# Fitting a nanobody to a helix on a Mesorhizobium DNA ligase

How can a binder grip a surface where an oily tryptophan sits among charged and polar side chains? Covering the ring calls for nonpolar contact, yet its neighbours need new partners if they lose their water. A helix and nearby loops pose this problem on the target, an ATP-dependent DNA ligase sequence from an unclassified Mesorhizobium.

Target sequence: MDIIGVLREAGKPPMVLMADKGRYMGGAFVTFKADKRQALWDRVQGKVGAPPPKGMAKQKAEWLKPGLVGRVKFLKGEETLRHASLKDFREK

Starting nanobody: QLQLVESGGGLVQAGGSMRLSCAASRNIDDYTLGWHRQAPGKQRELVAKIRGGRTSYADSVKGRFTISRDNTKNTVYLQMNSLKVEDTAVYYCAALDRDFFIFYWGQGTQVTVSS

Co-folded model of the target and the binder:
């Protein structure tokens, strides 16, 4: 899935916002160890500056330019990204 | 919370030099600091970043621009040398909180490079 944004809500871990083939799919929490978390943030910092996707202008987030993809894991019995976590990321 | 204020922008001839400053309202030791720019009709792009003693630069400015910080003054700088017309943009100071994915942005300072 494409990583299209990042945000932080108070009291929760950082979150990446995910899309599949242009469709918004929801958020995935980032629970990486410090080194991997820093590597993700270095890539994110290079991608900031995109406009909000259509229909998401009111979502408070940093929106990202294309090229960052991530693998997510759903919890058992879930078809949404609710309770999803980011498992890996790469640039395509 | 964290406030960033840029200064030092203006008009400069191609081939000239300019130094931008970014004053932070609090200690910046635990932030990744960066300079971004937005040229007319383009998206904002990362120009330079500094975390601790590590720096990195966009290919378009390597060898010409230098990012630095003075922790005693809570200030980050961008030294811009050998300026080109394509460097014309609004330059933004940014701070990224390493633990929280929160970006803090300054208001921007205009840099205009004339031929």
């Amino acid at each position: 899935m494409d990583i299209i944004g990042v945000l932080r809500e108070a009291g929760k871990p950082p979150m990446v916002l995910m899309a599949d083939k242009g469709r918004y799919m929801g958020g995935a929490f980032v629970t990486f160890k410090a080194d991997k978390r820093q590597a993700l943030w270095d890539r994110v910092q290079g991608k900031v500056g995109a406009p909000p996707p259509k229909g998401m202008a009111k979502q408070k987030a940093e929106w990202l330019k294309p090229g960052l993809v991530g693998r997510v894991k759903f919890l058992k019995g879930e078809e949404t990204l609710r309770h999803a976590s980011l498992k890996d990321f790469r640039e395509k | 919370q964290l406030q960033l204020v840029e200064s030092g922008g203006g008009l400069v001839q191609a081939g000239g030099s300019m130094r931008l400053s970014c004053a932070a309202s609090r200690n910046i030791d635990d932030y990744t600091l960066g300079w971004h720019r937005q040229a007319p009709g383009k998206q904002r792009e990362l120009v330079a970043k500094i975390r601790g003693g590590r720096t990195s630069y966009a290919d378009s400015v390597k060898g010409r621009f230098t990012i630095s910080r003075d922790n005693t003054k809570n200030t980050v700088y961008l030294q811009m040398n050998s300026l080109k017309v394509e460097d014309t943009a609004v330059y933004y100071c940014a701070a990224l909180d390493r633990d929280f994915f929160i970006f803090y942005w300054g208001q921007g300072t205009q840099v205009t490079v004339s031929s």

All structures and binding effects described here are computed predictions, not laboratory measurements. Numbering runs sequentially along each chain rather than by an antibody scheme. Each round mutates the parent sequence, the best nanobody so far, in its CDR1 loop (positions 32 to 34 here) or its CDR3 loop (96 to 103), or both.

## Round 1: Glutamate in place of Asp99

Is this variant predicted to bind more tightly than the parent sequence?

Result: No, about as tightly, so the parent stays. Aspartate only grazes the target's Arg8 and Arg37, and the longer glutamate grazes just Arg8. Neither acid forms a salt bridge here.

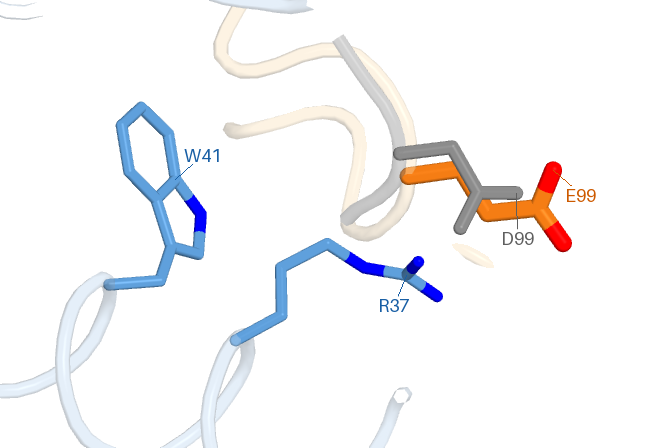
Glutamate in place of Asp99, with the old side chain gray, the new one orange and target residues Arg37 and Trp41 blue. In every panel, a dashed line is a polar contact in that particular model; the text follows the consensus of the predictions, so the two can differ.

## Round 2: Aspartate in place of Arg98, threonine in place of Phe100

Is the nanobody expected to hold on as well as before?

Result: Yes, about as well, and neither mutation is kept. Despite its reversed charge, position 98 still only brushes the target's Arg37, Gln38 and Trp41. Threonine lies against target Arg8 as phenylalanine does, adding a backbone hydrogen bond.

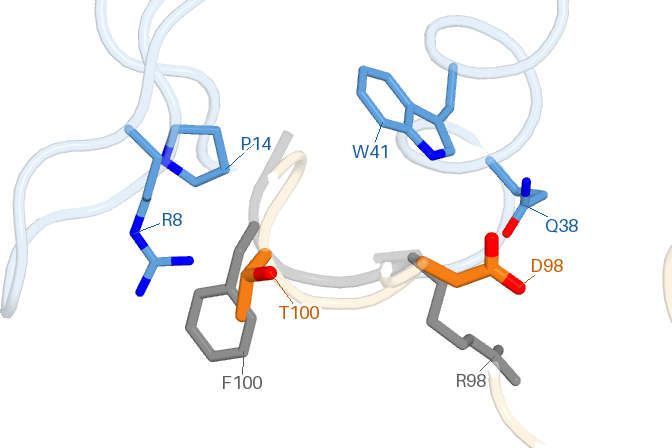
Aspartate at 98 and threonine at 100, with target Arg8, Pro14, Gln38 and Trp41.

## Round 3: Glycine in place of Leu33, proline in place of Phe103

Does this pair give the target a stronger predicted partner?

Result: No, a far weaker one, and the parent stays. In the parent, Leu33 makes no steady target contact, while Phe103 rests against the target's Val44, Gln45, Val48 and Glu62. The variant cannot be placed reliably. Losing the ring may cost packing, or either mutation may disturb the fold.

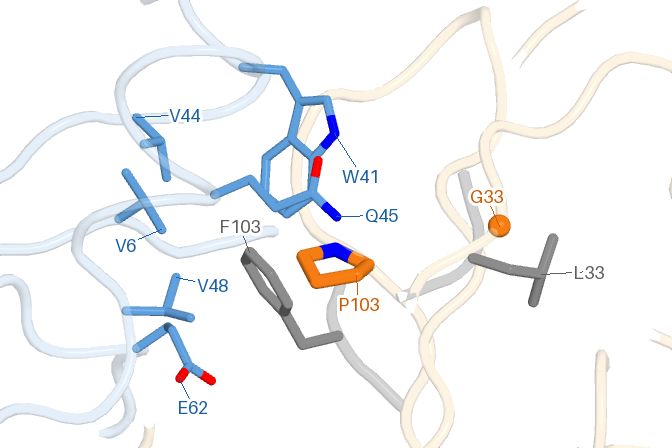
Proline at 103 and glycine at 33, with target residues including Val44, Gln45, Val48 and Glu62.

## Round 4: Aspartate in place of Gly34, serine in place of Asp99

Is modelled binding tighter than with the parent sequence?

Result: No, it is far looser, and both mutations are dropped. Neither original residue engages the target much, and the variant's position is uncertain, so contacts offer no explanation. An aspartate may simply not fit where glycine does.

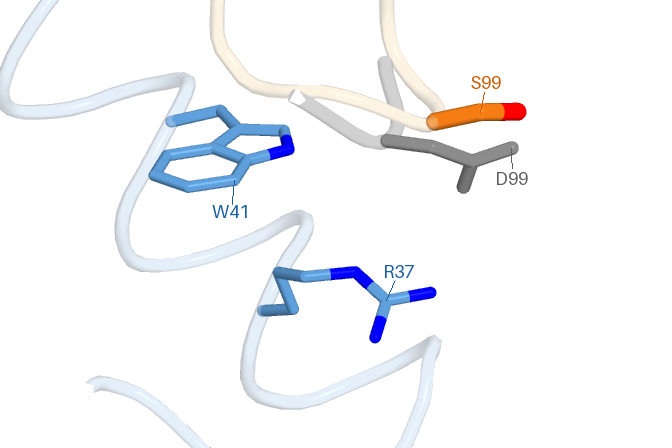
Serine at 99, with target Arg37 and Trp41.

## Round 5: Isoleucine in place of Phe100

Does the predicted grip remain as good as before?

Result: Yes, about as good, and the parent stays. Isoleucine preserves the packing against target Arg8 and adds a backbone hydrogen bond, suggesting that an aromatic ring is unnecessary here.

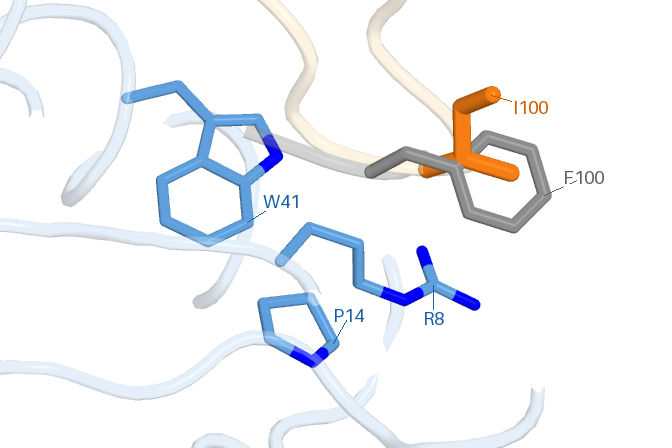
Isoleucine at 100, with target Arg8, Pro14 and Trp41.

## Round 6: Serine in place of Thr32, methionine in place of Arg98

Is this variant computed to be a stronger partner than the parent sequence?

Result: Yes, a far stronger one, and it becomes the parent. Both old residues only skim the target. Serine now hydrogen-bonds to target Gln45, while methionine lies across Gln38, Trp41 and Asp42 and makes a backbone hydrogen bond to Trp41. A flexible, uncharged chain plausibly suits the tryptophan, though this round cannot divide the credit.

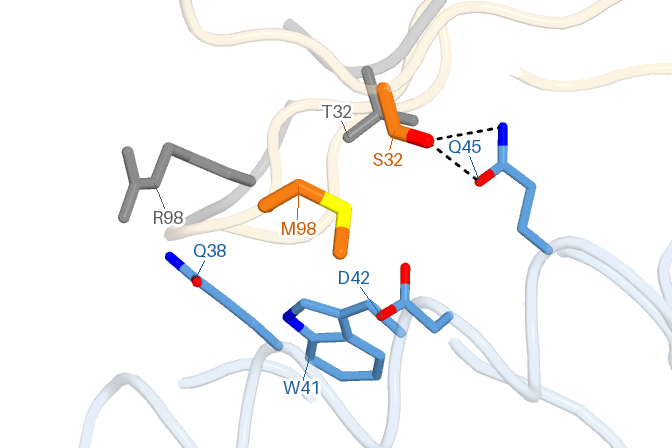
Methionine at 98 and serine at 32, with target Gln38, Trp41, Asp42 and Gln45.

## Round 7: Glutamate in place of Met98

Is this variant predicted to bind more tightly than its parent?

Result: No, far less tightly, so methionine stays. Glutamate trades methionine's packing and backbone bond for a hydrogen bond to target Gln38. A negative charge near target Trp41 and Asp42 is probably a poor substitute for nonpolar cover.

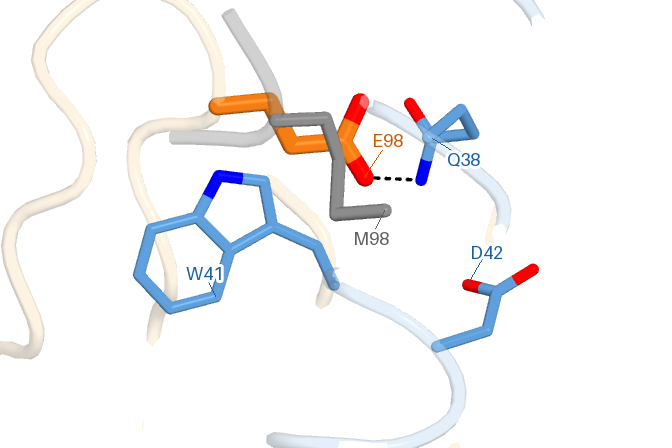
Glutamate at 98, with target Gln38, Trp41 and Asp42.

## Round 8: Aspartate in place of Leu96

Does the modelled nanobody still hold on as well?

Result: No, it holds far less well, so leucine stays. Leucine presses against target Gln45, whereas the variant has no dependable placement. Burying a charge at this spot is a likely cost.

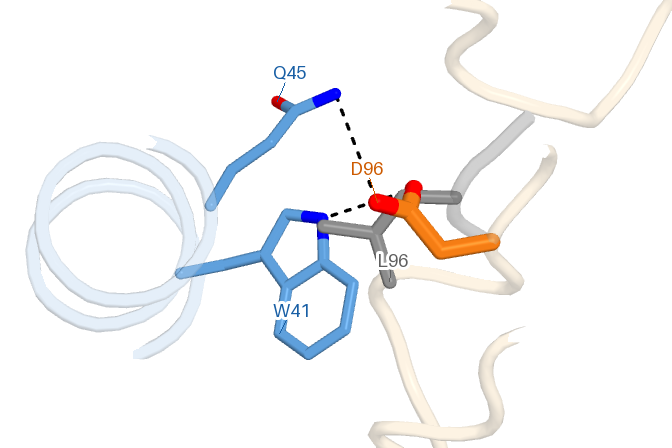
Aspartate at 96, with target Trp41 and Gln45.

## Round 9: Phenylalanine in place of Ser32, tryptophan in place of Phe100

Do these mutations give the target a stronger predicted partner?

Result: No, a weaker one, and neither is kept. Phe32 spreads over the target's Gln38, Trp41, Asp42 and Gln45 but gives up serine's hydrogen bond. Trp100 still leans on target Arg8, without the backbone bond that Phe100 makes in this parent. Either mutation could be responsible.

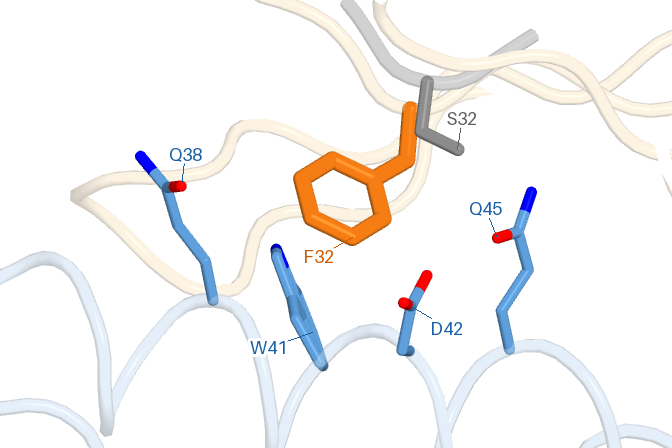
Phenylalanine at 32, with target Gln38, Trp41, Asp42 and Gln45.

## Round 10: Valine in place of Ser32, histidine in place of Phe101

Is computed binding tighter than with the parent sequence?

Result: No, it is about the same, and the parent stays. Valine cannot make serine's hydrogen bond to target Gln45. Phe101 contacts the target's Val6, Pro14, Trp41, Val44 and Glu62, while histidine meets Pro14, Arg37 and Trp41. The mutations may each be harmless, or they may offset each other.

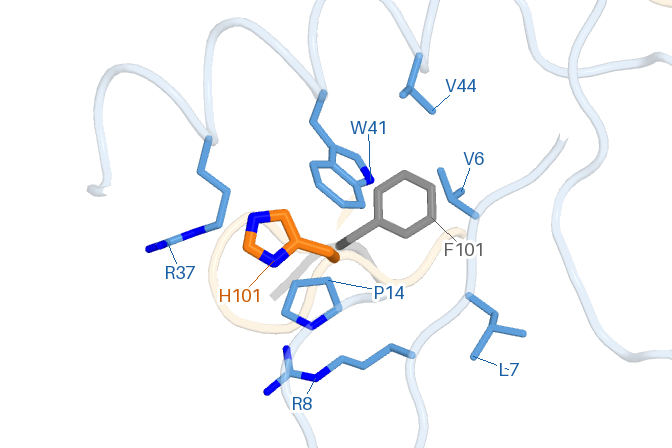
Histidine at 101, with target residues including Pro14, Arg37 and Trp41.

## Round 11: Tyrosine in place of Ser32

Is this variant expected to hold on as well as before?

Result: No, less well, so serine stays. Tyrosine loses the hydrogen bond and merely brushes the target's Gln38, Asp42 and Gln45. The binder's Leu96 comes off Gln45, and its Arg51 loses a salt bridge to Asp42. Together with round 9, this suggests that large rings crowd position 32.

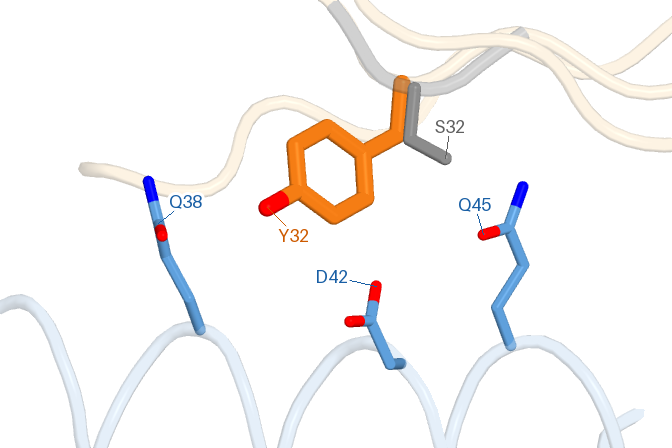
Tyrosine at 32, with target Gln38, Asp42 and Gln45.

## Round 12: Asparagine in place of Phe100

Does asparagine make the nanobody a stronger predicted partner?

Result: Yes, a stronger one, and it joins the parent sequence. Asparagine keeps the backbone bond to target Arg8 and exchanges ring packing for a further hydrogen bond. Its amide may suit arginine's polar character.

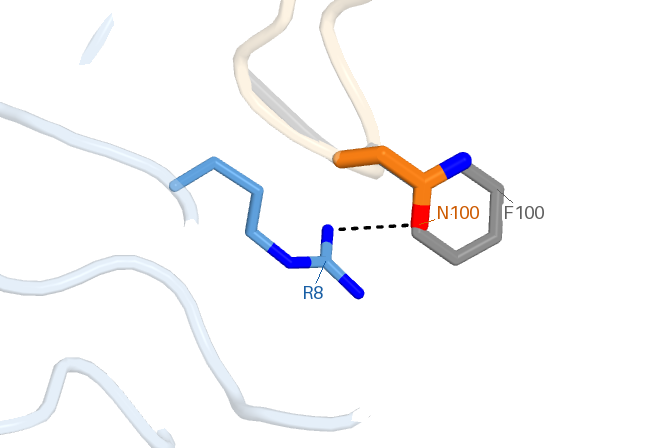
Asparagine at 100, with target Arg8.

## Round 13: Tyrosine in place of Leu96

Is this variant modelled to bind more tightly than its parent?

Result: No, far less tightly, so leucine stays. Tyrosine reaches target Trp41 as well as Gln45, but the binder's Met98 loses its backbone bond to Trp41 and its packing against Asp42. The larger ring seems to disturb its neighbour's fit.

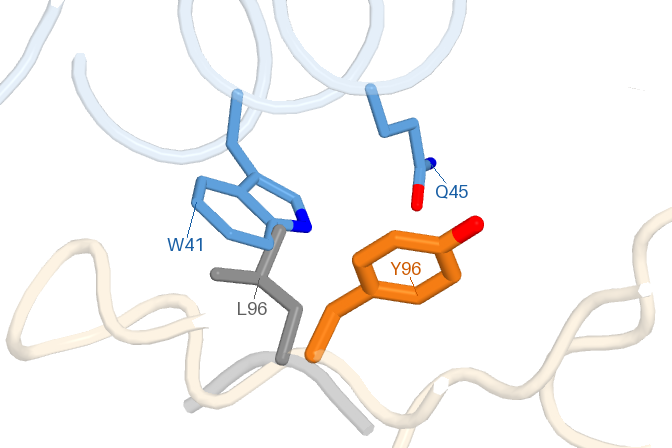
Tyrosine at 96, with target Trp41 and Gln45.

## Round 14: Valine in place of Ser32, histidine in place of Phe101

With Asn100 now in the parent, does this pair preserve the predicted hold?

Result: Yes, it holds about as well, and the parent stays. Valine again forfeits the bond to target Gln45. Histidine shifts its packing as in round 10 and also hydrogen-bonds to target Arg37, with no net gain.

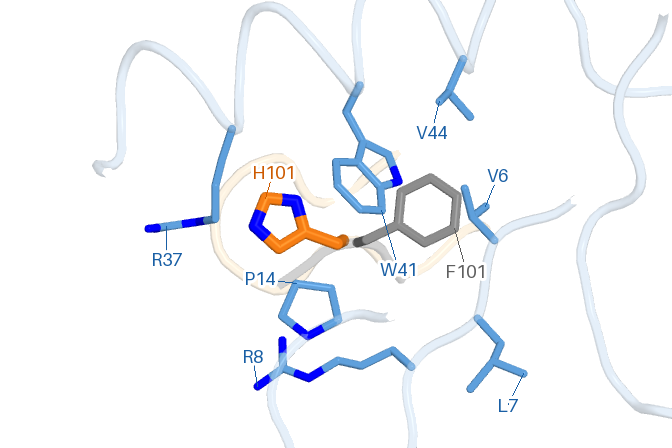
Histidine at 101, with target residues including Arg8, Pro14, Arg37 and Trp41.

## Round 15: Isoleucine in place of Asn100, threonine in place of Phe101

Is the target expected to gain a stronger partner from this pair?

Result: Yes, a stronger one, and both mutations are carried forward. Isoleucine retains only the backbone bond to target Arg8. Threonine replaces phenylalanine's broad footprint with contacts to the target's Pro14, Arg37 and Trp41, while the binder's Ile102 settles against Arg8. A smaller residue at 101 may help the loop fit, but neither mutation is tested alone on this parent.

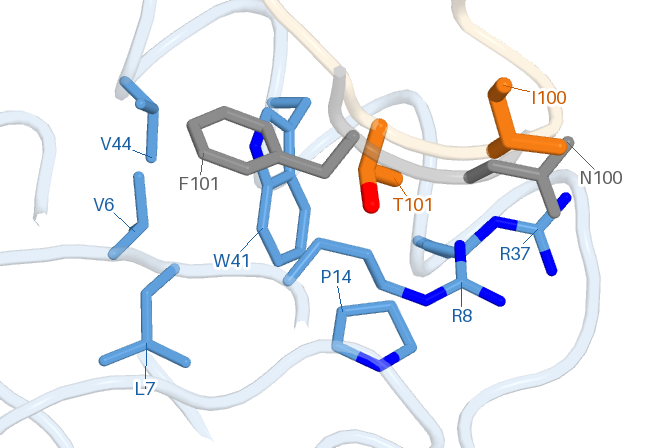
Threonine at 101 and isoleucine at 100, with target residues including Arg8, Pro14, Arg37 and Trp41.

## Round 16: Tryptophan in place of Met98, tyrosine in place of Phe103

Is predicted binding tighter than with the parent sequence?

Result: No, it is far looser, and the parent stays. Met98 covers the target's Gln38 and Trp41, and Phe103 meets Trp41, Val44, Gln45, Val48 and Glu62. The variant yields no trustworthy binding geometry. Extra bulk at 98, a hydroxyl forced toward the valines, or both could be the cause.

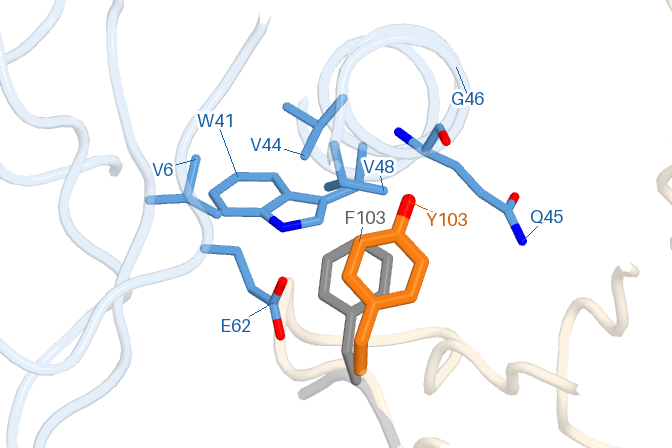
Tyrosine at 103, with the variant laid onto the earlier design's pose, beside target residues including Val44, Val48 and Glu62.

## Round 17: Glycine in place of Thr101

Is the nanobody computed to hold on as well as before?

Result: Yes, and even better, so glycine is kept. It gives up threonine's packing and only grazes the target's Val6 and Trp41. However, the binder's Asp99 gains a backbone bond to Trp41, and Ile100 trades its backbone bond to target Arg8 for packing. Glycine's small size and flexibility may let these neighbours settle.

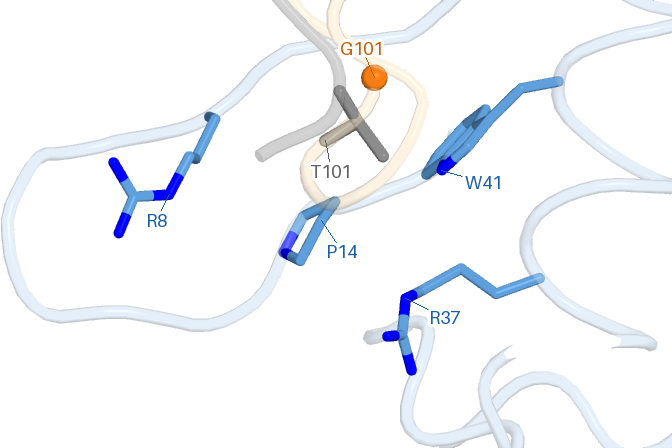
Glycine at 101, with target Arg8, Pro14, Arg37 and Trp41.

## What this target wants from a binder

The best design overall comes from round 17. It differs from the start by Ser32, Met98, Ile100 and Gly101, and is predicted to bind far better, with a confidently modelled interface.

Final nanobody: QLQLVESGGGLVQAGGSMRLSCAASRNIDDYSLGWHRQAPGKQRELVAKIRGGRTSYADSVKGRFTISRDNTKNTVYLQMNSLKVEDTAVYYCAALDMDIGIFYWGQGTQVTVSS

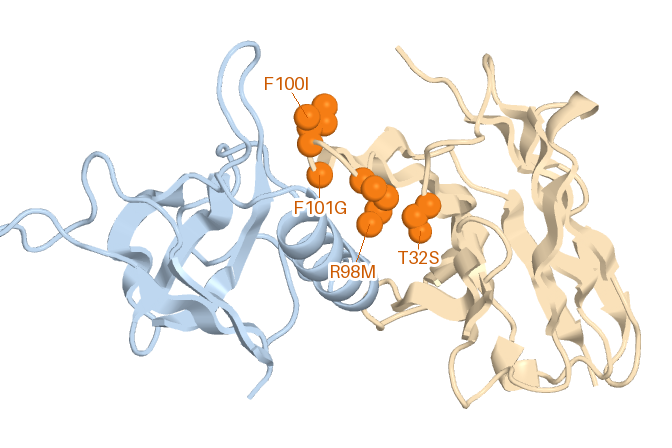
The final complex, with the target pale blue, the binder pale orange and side chains that differ from the start as orange spheres.

The predictions favor a nonpolar core against the target helix: Leu96 on Trp41 and Gln45, Met98 on Gln38 and Trp41, and Phe103 on Val44 and Gln45, extending to nearby Val48 and Glu62. Single mutations support the choices at 96 and 98, whereas Phe103 is only changed alongside another residue.

Polar contacts surround this core. The binder's Ser32 hydrogen-bonds to target Gln45, and its Asp99 forms a salt bridge with target Arg37. Among binder positions never varied, Lys49 and Arg51 pair with target Asp42, while Arg44 and Trp105 hydrogen-bond to target Lys65 and Glu62, respectively.

The predictions also favor small residues at 32 and 101, with glycine preferred at 101. Position 100 accepts either asparagine or isoleucine beside target Arg8. They disfavor acids in place of Leu96 or Met98, tyrosine at 96 and large rings at 32. Paired mutations add reasons for caution about tryptophan at 98 and about replacing Leu33, Gly34 or Phe103.